# Substitutions in a nanobody against an Aspergillus stress-response protein

The target is a stress-response A/B barrel domain-containing protein from Aspergillus.

Target sequence: MPVYHIALFKLKSDADPKSVRQWQDLAHAMVGKVPGLLELQAGPPVELTAPMAKGYDMGVVVLVDYVETLATFFTHPSHDEVHELYMQVCEQGSTIGYDIEF

Starting nanobody, numbered sequentially rather than by an antibody scheme: QVQLVESGGGLVQPGGSLRLSCVASGFTSSNFIMNWFRQAPGKEREFVAGVISSSGSIYYADSVKGRFTVSRDDAKNTVYLQMNSLKPEDTGVYYCKRFDLELYKGLWGQGTQVTVSS

Predicted complex (target, then binder):
């Protein structure tokens, strides 16, 4: 059964906008490098519904072919550079993950 | 304070066996992914096999299915990779990687060399 991995992040007040863009770009580039990673989208809240975002600044939605692919996704070497940028730009401890199988 | 230490690598003939260990220390979370990767010279690290701590699910790359087995000893905070029927293409540095699902943090071990040659 495929899985959506949904993650929400708060940016640090001093986050470098160039590093945030690089984070998004590198995350997207993982598609094609991780077997079973079907799609990844990342972006800030859309303006219309931003008040509902509860202070979260970035959302990431990942589609994988089955749940074990997430284990590969999180540990894949291409994720290391993405994670390094995450550590630089995001507040730690507030990240929400919510995964749904369909 | 946190560490992952691989051991058990060595030189072995084709068809031989090795058992790798990945010992974790200093971690407080029991909710993690532990994967083995390997890297041949001039190549990228590739996934080999792993385990999800919460479900106990164990999974393998196609190239090692039926030859390699993952097991765990939670009392020792250790994950094992039993490698049987080794081939020259299994040669490389084997790394364990732990990803903590509560802290959203990953850590690599230092690697252990496996060489399969006659």
């Amino acid at each position: 059964m495929p899985v959506y991995h949904i993650a929400l992040f708060k940016l640090k007040s001093d986050a470098d906008p160039k590093s945030v863009r690089q984070w998004q770009d590198l995350a997207h580039a993982m598609v094609g490098k991780v077997p079973g990673l079907l799609e990844l989208q990342a972006g800030p809240p859309v303006e219309l519904t931003a008040p509902m975002a509860k202070g979260y600044d970035m959302g990431v939605v990942v589609l994988v072919d089955y749940v074990e692919t997430l284990a590969t996704f999180f540990t894949h070497p291409s994720h290391d550079e993405v994670h390094e940028l995450y550590m630089q730009v995001c507040e730690q401890g507030s990240t929400i993950g919510y995964d749904i199988e369909f | 304070q946190v560490q992952l230490v691989e051991s058990g690598g060595g030189l072995v003939q084709p068809g031989g066996s090795l058992r790798l260990s990945c010992v974790a220390s200093g971690f407080t979370s029991s909710n993690f992914i532990m994967n083995w990767f390997r890297q041949a010279p001039g190549k990228e690290r590739e996934f080999v096999a792993g385990v999800i701590s919460s479900s106990g699910s164990i999974y393998y790359a196609d190239s090692v299915k039926g030859r390699f087995t993952v097991s765990r000893d939670d009392a020792k905070n250790t994950v094992y990779l039993q490698m049987n029927s080794l081939k020259p293409e299994d040669t490389g540095v084997y790394y364990c990687k732990r990803f903590d699902l509560e802290l959203y943090k990953g850590l690599w071990g230092q690697g252990t060399q496996v060489t399969v040659s006659s």

Every structure and every judgment of binding here comes from computation, not experiment.

## Trial 1: F99->W

The starting nanobody is our first template, the best design so far. Its CDR3 residue F99 rests against target F74. The predicted affinity conferred by F99->W exceeds that of the template, so the substitution is kept.

W99 retains target F74 and also reaches H79 and H83, although binder I33 loses touch with target T75. The larger indole probably helps by covering more of this aromatic patch.

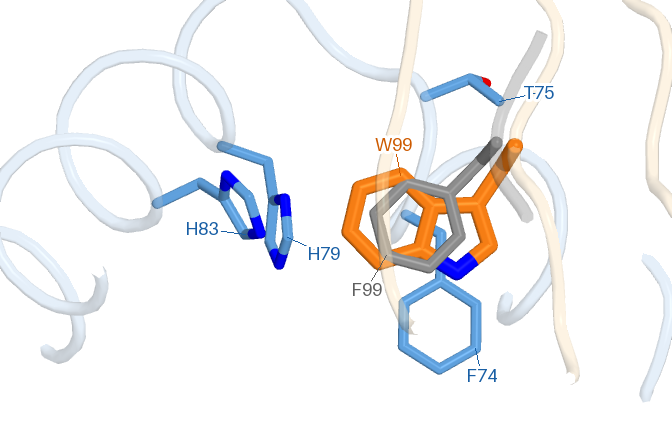
F99->W, with the old side chain gray, the new one orange, and target F74, T75, H79 and H83 blue. Throughout, dashed lines are the polar contacts of just the one model drawn; a bond that most other predictions lack is treated as absent in the text.

## Trial 2: W99->T

The template's W99 spans target F74, H79 and H83. If the binder is given W99->T, it is expected to bind far worse. No reliable complex emerges, presumably because threonine is too short to cover the patch. W99 stays.

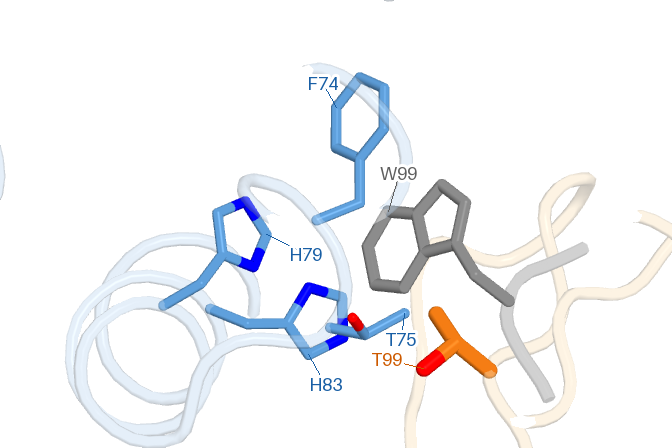
W99->T beside target F74, H79 and H83.

## Trial 3: K97->V

In CDR3, K97 lies against target T75 and forms a salt bridge with D80. Relative to the template, K97->V is predicted to bind far worse, and it is dropped. The binder cannot be placed with confidence. Valine lacks both charge and reach, so losing the salt bridge is a likely cause.

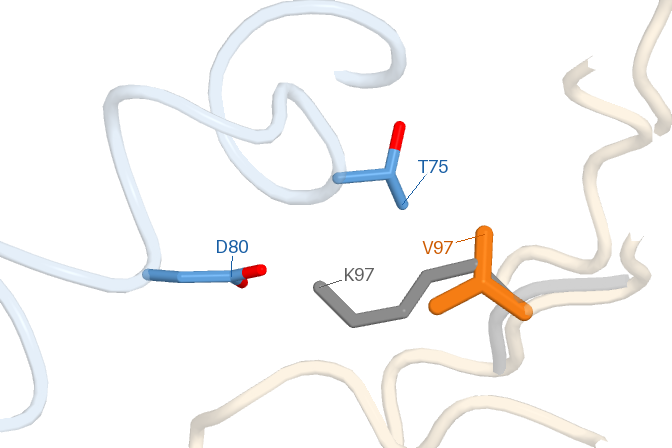
K97->V, overlaid on the template's pose, with target T75 and D80.

## Trial 4: K97->Y

The same lysine, partner to target T75 and D80, now becomes tyrosine. The predicted affinity falls far below the template's, so K97 remains. The binding geometry is again uncertain, which suggests that bulk and a hydroxyl cannot replace a flexible, positive side chain.

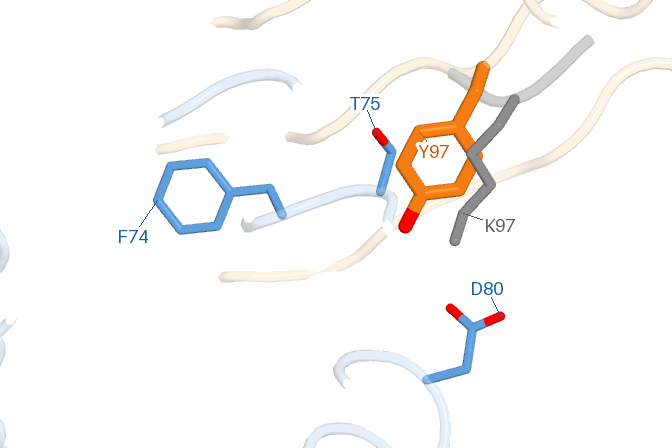
K97->Y near target F74, T75 and D80.

## Trial 5: I33->E and K105->Y

I33 in CDR1 touches target A71 and F74, while K105 in CDR3 only grazes target H83. Given I33->E and K105->Y, the binder is expected to bind far worse, and neither is kept.

There is no dependable structure to inspect. A carboxylate against a nonpolar surface could be costly, but the two effects cannot be separated.

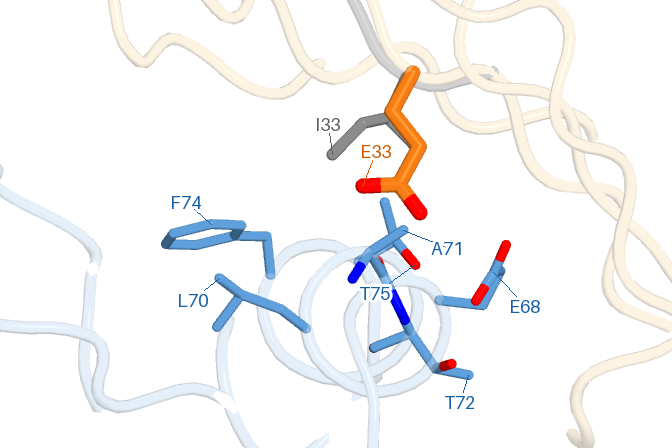
I33->E, overlaid on the template's pose, near target A71, F74 and T75.

## Trial 6: Y59->F

Y59 in CDR2 sits against target E68 and A71. Relative to the template, Y59->F is predicted to bind worse, and it is set aside. Phenylalanine touches the same residues, so the contacts do not explain the loss. A polar group may be preferable beside the charged E68.

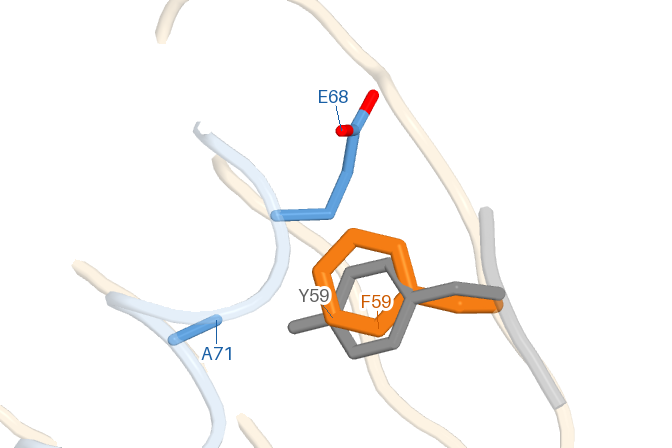
Y59->F beside target E68 and A71.

## Trial 7: Y59->H and Y104->L

Binder Y59 meets target E68 and A71. Y104 in CDR3 contacts target F9, F74, H83 and Y86, with a backbone hydrogen bond to H83. The modelled affinity conferred by Y59->H and Y104->L exceeds that of the template, and both carry forward.

H59 touches only target E68, while L104 keeps the backbone bond and leans on target T95. Binder I33 regains target T75, and binder K97 adds a hydrogen bond to that residue's backbone. The smaller side chains may let the nanobody settle more closely, though neither can be credited alone.

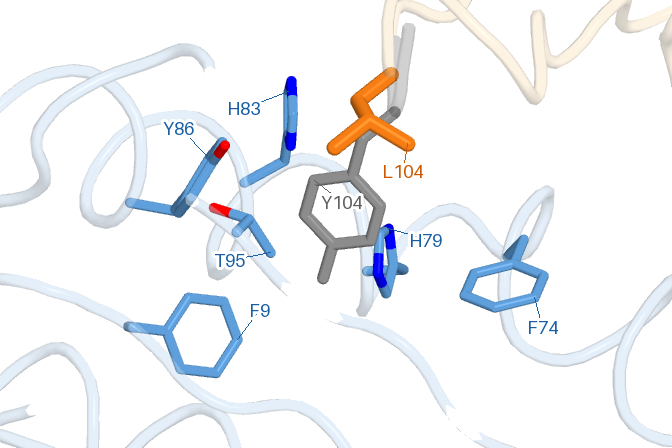
Y104->L among target F9, F74, H83, Y86 and T95.

## Trial 8: N35->S and K105->D

N35 in CDR1 lies against target T75, hydrogen bonding to it and to the backbone of A71. Binder K105 merely brushes target H83. With N35->S and K105->D, the binder is expected to bind better, and this becomes the template.

S35 gives up the A71 bond but keeps its interactions with T75. D105 hydrogen bonds to H83, and binder S57 now rests on target E68. The new bond, the more compact serine, or both could account for the gain.

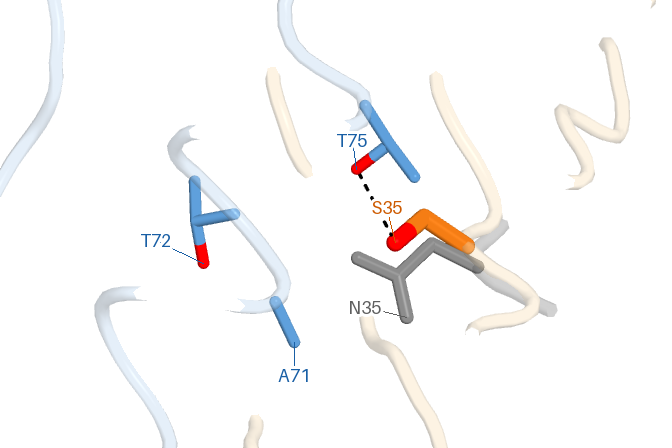
N35->S with target A71, T72 and T75.

## Trial 9: S35->G and W99->L

Binder S35 bonds to target T75, and W99 covers target F74, H79 and H83. Relative to the template, S35->G with W99->L is predicted to bind far worse, so both are discarded.

No trustworthy complex is found. Glycine removes a hydrogen-bonding hydroxyl and leucine removes a broad aromatic face, and either loss might matter.

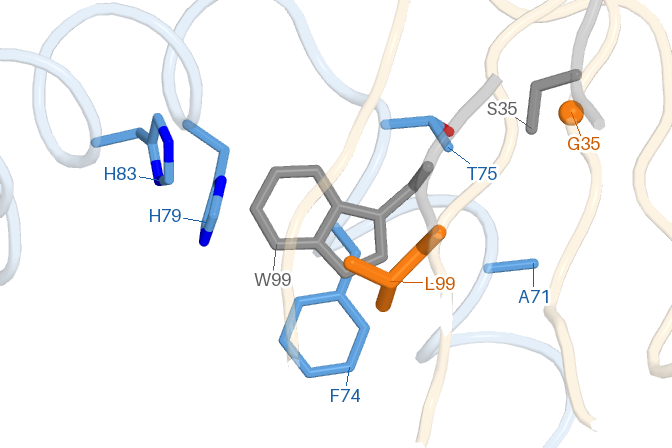
W99->L and S35->G with target A71, F74, T75, H79 and H83.

## Trial 10: I52->F

I52 in CDR2 contacts target E68 and A71. The computed affinity with I52->F exceeds the template's, and the substitution is adopted.

F52 holds both contacts and extends to target L70, while binder S57 loses its hydrogen bond to E68. Burying more nonpolar surface apparently outweighs that bond.

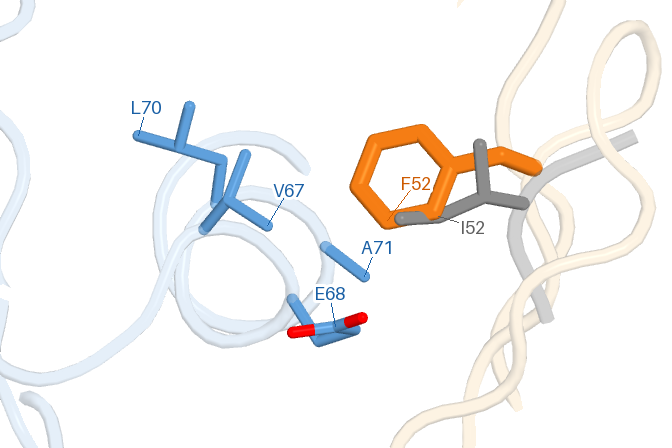
I52->F beside target V67, E68, L70 and A71.

## Trial 11: H59->Y

Binder H59 rests on target E68. If the binder is given its original tyrosine back, it is expected to bind worse, so H59 stays.

Y59 touches target T69 as well as E68, showing that an added contact need not help. Histidine's smaller polar ring may suit this acidic neighbor better.

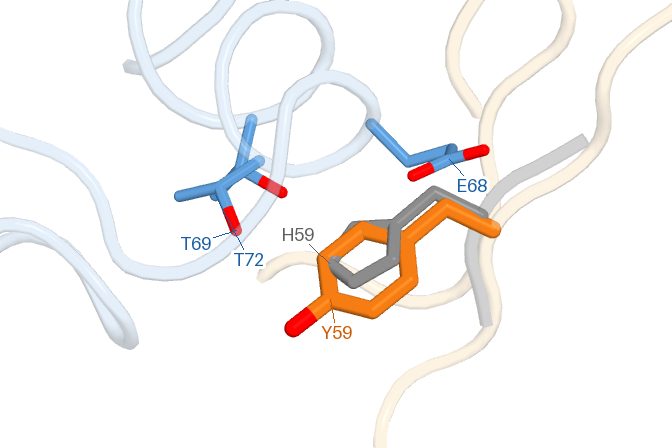
H59->Y near target E68, T69 and T72.

## Trial 12: G50->D

G50 in CDR2 scarcely reaches target A71. Relative to the template, G50->D is predicted to bind far worse, and glycine is retained.

D50 presses on A71, and binder W108 gains packing against target D80. However, binder F52 loses target L70, and K97 loses its bond to the backbone of target T75. A charged group in this tight space probably displaces the neighboring interactions.

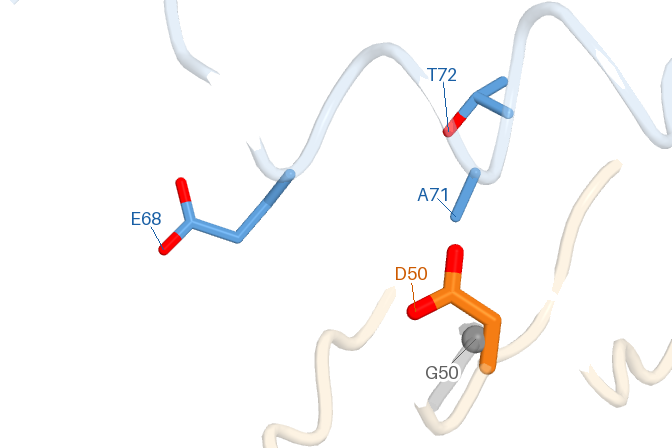
G50->D with target E68, A71 and T72.

## Trial 13: F52->L and K97->R

Binder F52 covers target E68, L70 and A71, while K97 engages target T75 and D80. The expected affinity with F52->L and K97->R trails the template's by a wide margin, and neither is kept.

The binder's placement is unresolved. Arginine preserves the charge but may fit poorly, and leucine may miss L70. This trial cannot tell us which matters.

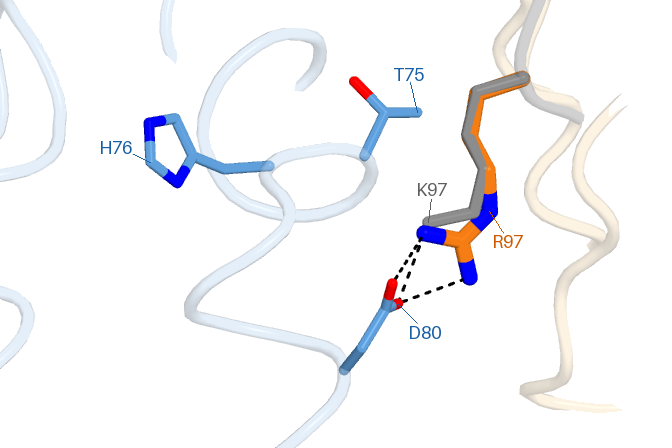
K97->R beside target T75, H76 and D80.

## Trial 14: S35->N and S57->R

Binder S35 bonds to target T75, and S57 in CDR2 now only skims target E68. Given S35->N and S57->R, the binder is expected to bind far worse, so the template stands.

N35 recovers the bond to the backbone of target A71, and R57 forms a salt bridge with E68. Yet binder I33 loses target F74 and T75, and F52 loses target L70. The polar gains seem to come at the expense of more valuable packing.

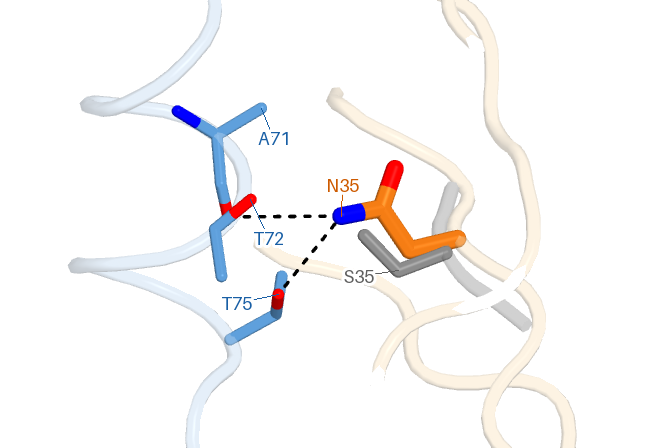
S35->N with target A71, T72 and T75.

## Trial 15: S35->R and L104->N

Binder S35 meets target T75, while L104 touches target T95 and makes a backbone bond to H83. Relative to the template, S35->R with L104->N is predicted to bind far worse, and the pair is dropped.

No convincing arrangement appears. Arginine may crowd the interface, or asparagine may forfeit leucine's nonpolar contact.

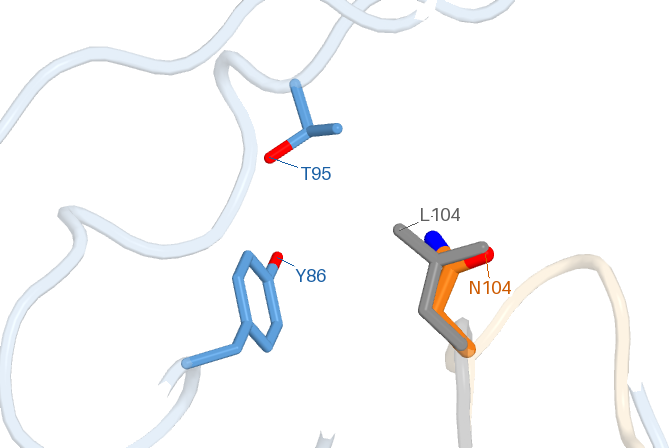
L104->N, overlaid on the template's pose, with target Y86 and T95.

## Trial 16: L104->F

Here binder L104, which contacts target H83 and T95, changes alone. The predicted affinity conferred by L104->F trails that of the template, so leucine stays. F104 makes the same contacts, which leaves the decline unexplained, though a rigid ring may fit less comfortably.

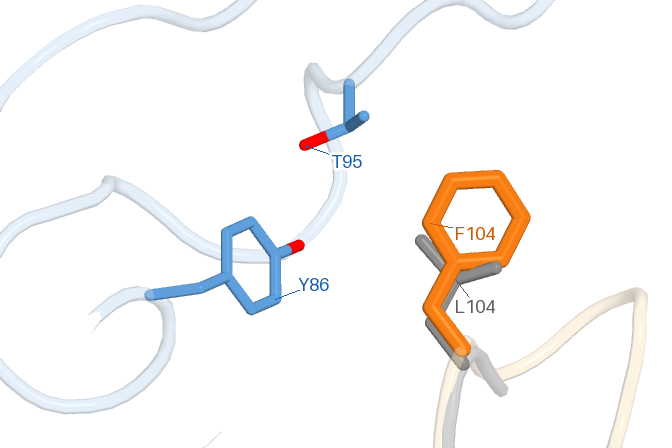
L104->F beside target Y86 and T95.

## Trial 17: S35->E

Binder S35 sits against target T75 and hydrogen bonds to it. If the binder is given S35->E, it is expected to bind far worse, and serine is retained.

E35 keeps T75, touches target A71 and T72, and hydrogen bonds to T72. Meanwhile binder I33 and L101 both lose target F74, and F52 loses target L70. The longer side chain probably wedges these nonpolar surfaces apart.

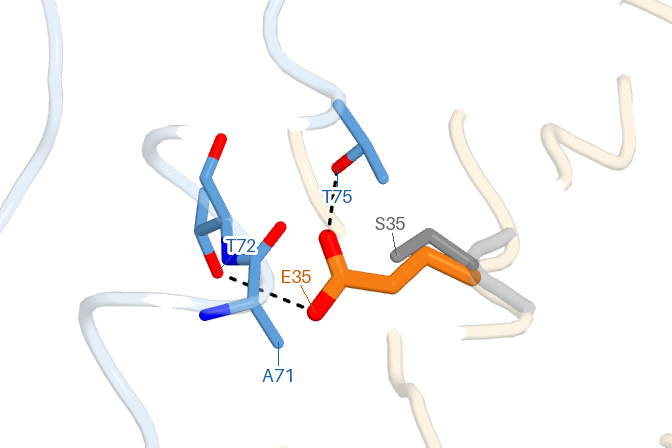
S35->E among target A71, T72 and T75.

## Trial 18: F52->T and L101->I

Binder F52 lies across target E68, L70 and A71, and L101 in CDR3 touches target F74. Relative to the template, F52->T with L101->I is predicted to bind worse, and neither carries forward.

T52 hardly reaches A71, and I101 has no consistent partner. Lost packing at either site could explain the result.

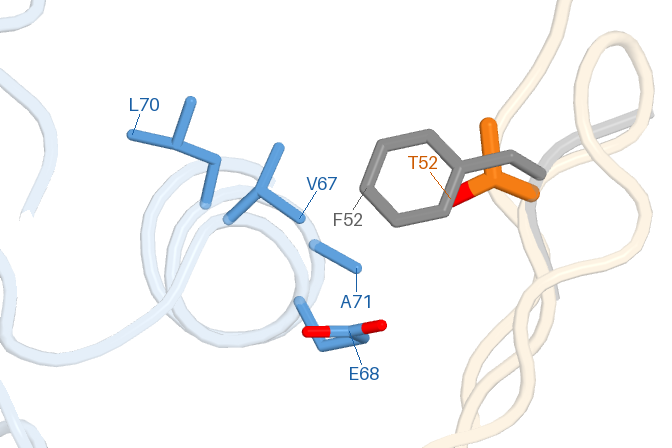
F52->T near target V67, E68, L70 and A71.

## Trial 19: W99->N

Binder W99 still covers target F74, H79 and H83. The modelled affinity with W99->N falls far short of the template's, so tryptophan remains. As with threonine, no reliable complex emerges, suggesting that a small polar side chain cannot stand in for the indole.

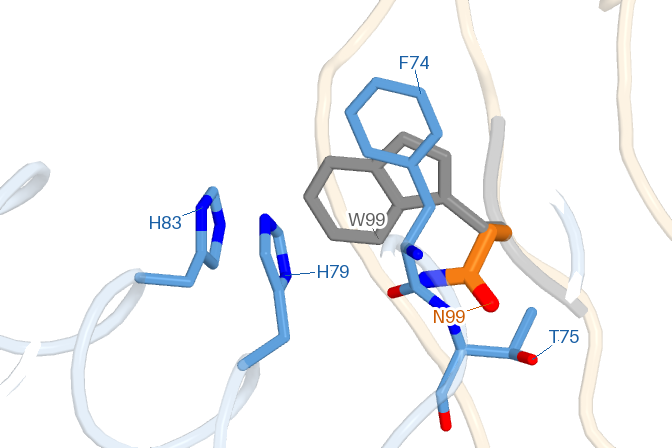
W99->N, overlaid on the template's pose, with target F74, H79 and H83.

## The final design and what the target asks of a binder

The best design overall is the one from trial 10: QVQLVESGGGLVQPGGSLRLSCVASGFTSSNFIMSWFRQAPGKEREFVAGVFSSSGSIHYADSVKGRFTVSRDDAKNTVYLQMNSLKPEDTGVYYCKRWDLELLDGLWGQGTQVTVSS

It carries N35->S, I52->F, Y59->H, F99->W, Y104->L and K105->D. Its interface is modelled with confidence, and it is predicted to bind far better than the starting nanobody.

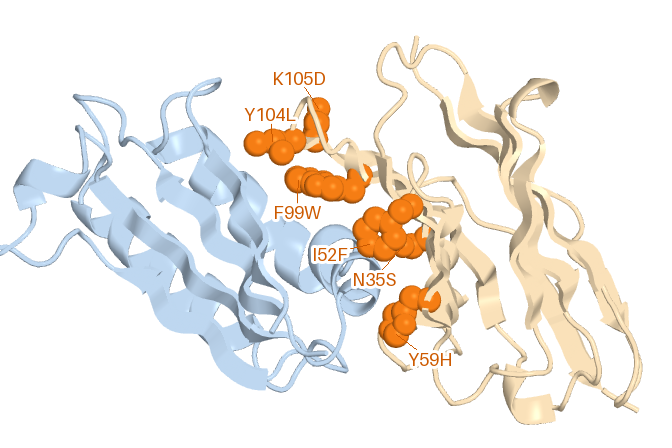
The final complex, with the target pale blue, the binder pale orange, and side chains that differ from the start as orange spheres.

The predictions favor nonpolar packing along the target's helical surface. That means a large aromatic at binder position 99 over target F74, H79 and H83, and phenylalanine at 52 reaching target L70, with binder I33 and L101 also against F74. The framework residues F37, R45, F47 and W108 contact the target between T72 and D80, but their preferences are untested.

Among polar residues, the predictions favor lysine at binder position 97 opposite target D80, a small hydrogen-bonding serine at 35 against target T75, and histidine at 59 beside target E68. Leucine is preferred to phenylalanine at 104. Aspartate at 105 is compatible, though its own contribution is not isolated.

They disfavor shrinking W99, removing the charge of K97, and placing acidic side chains at binder positions 35 or 50. Added hydrogen bonds or salt bridges appear to be a poor trade when they cost the packing on target L70 and F74.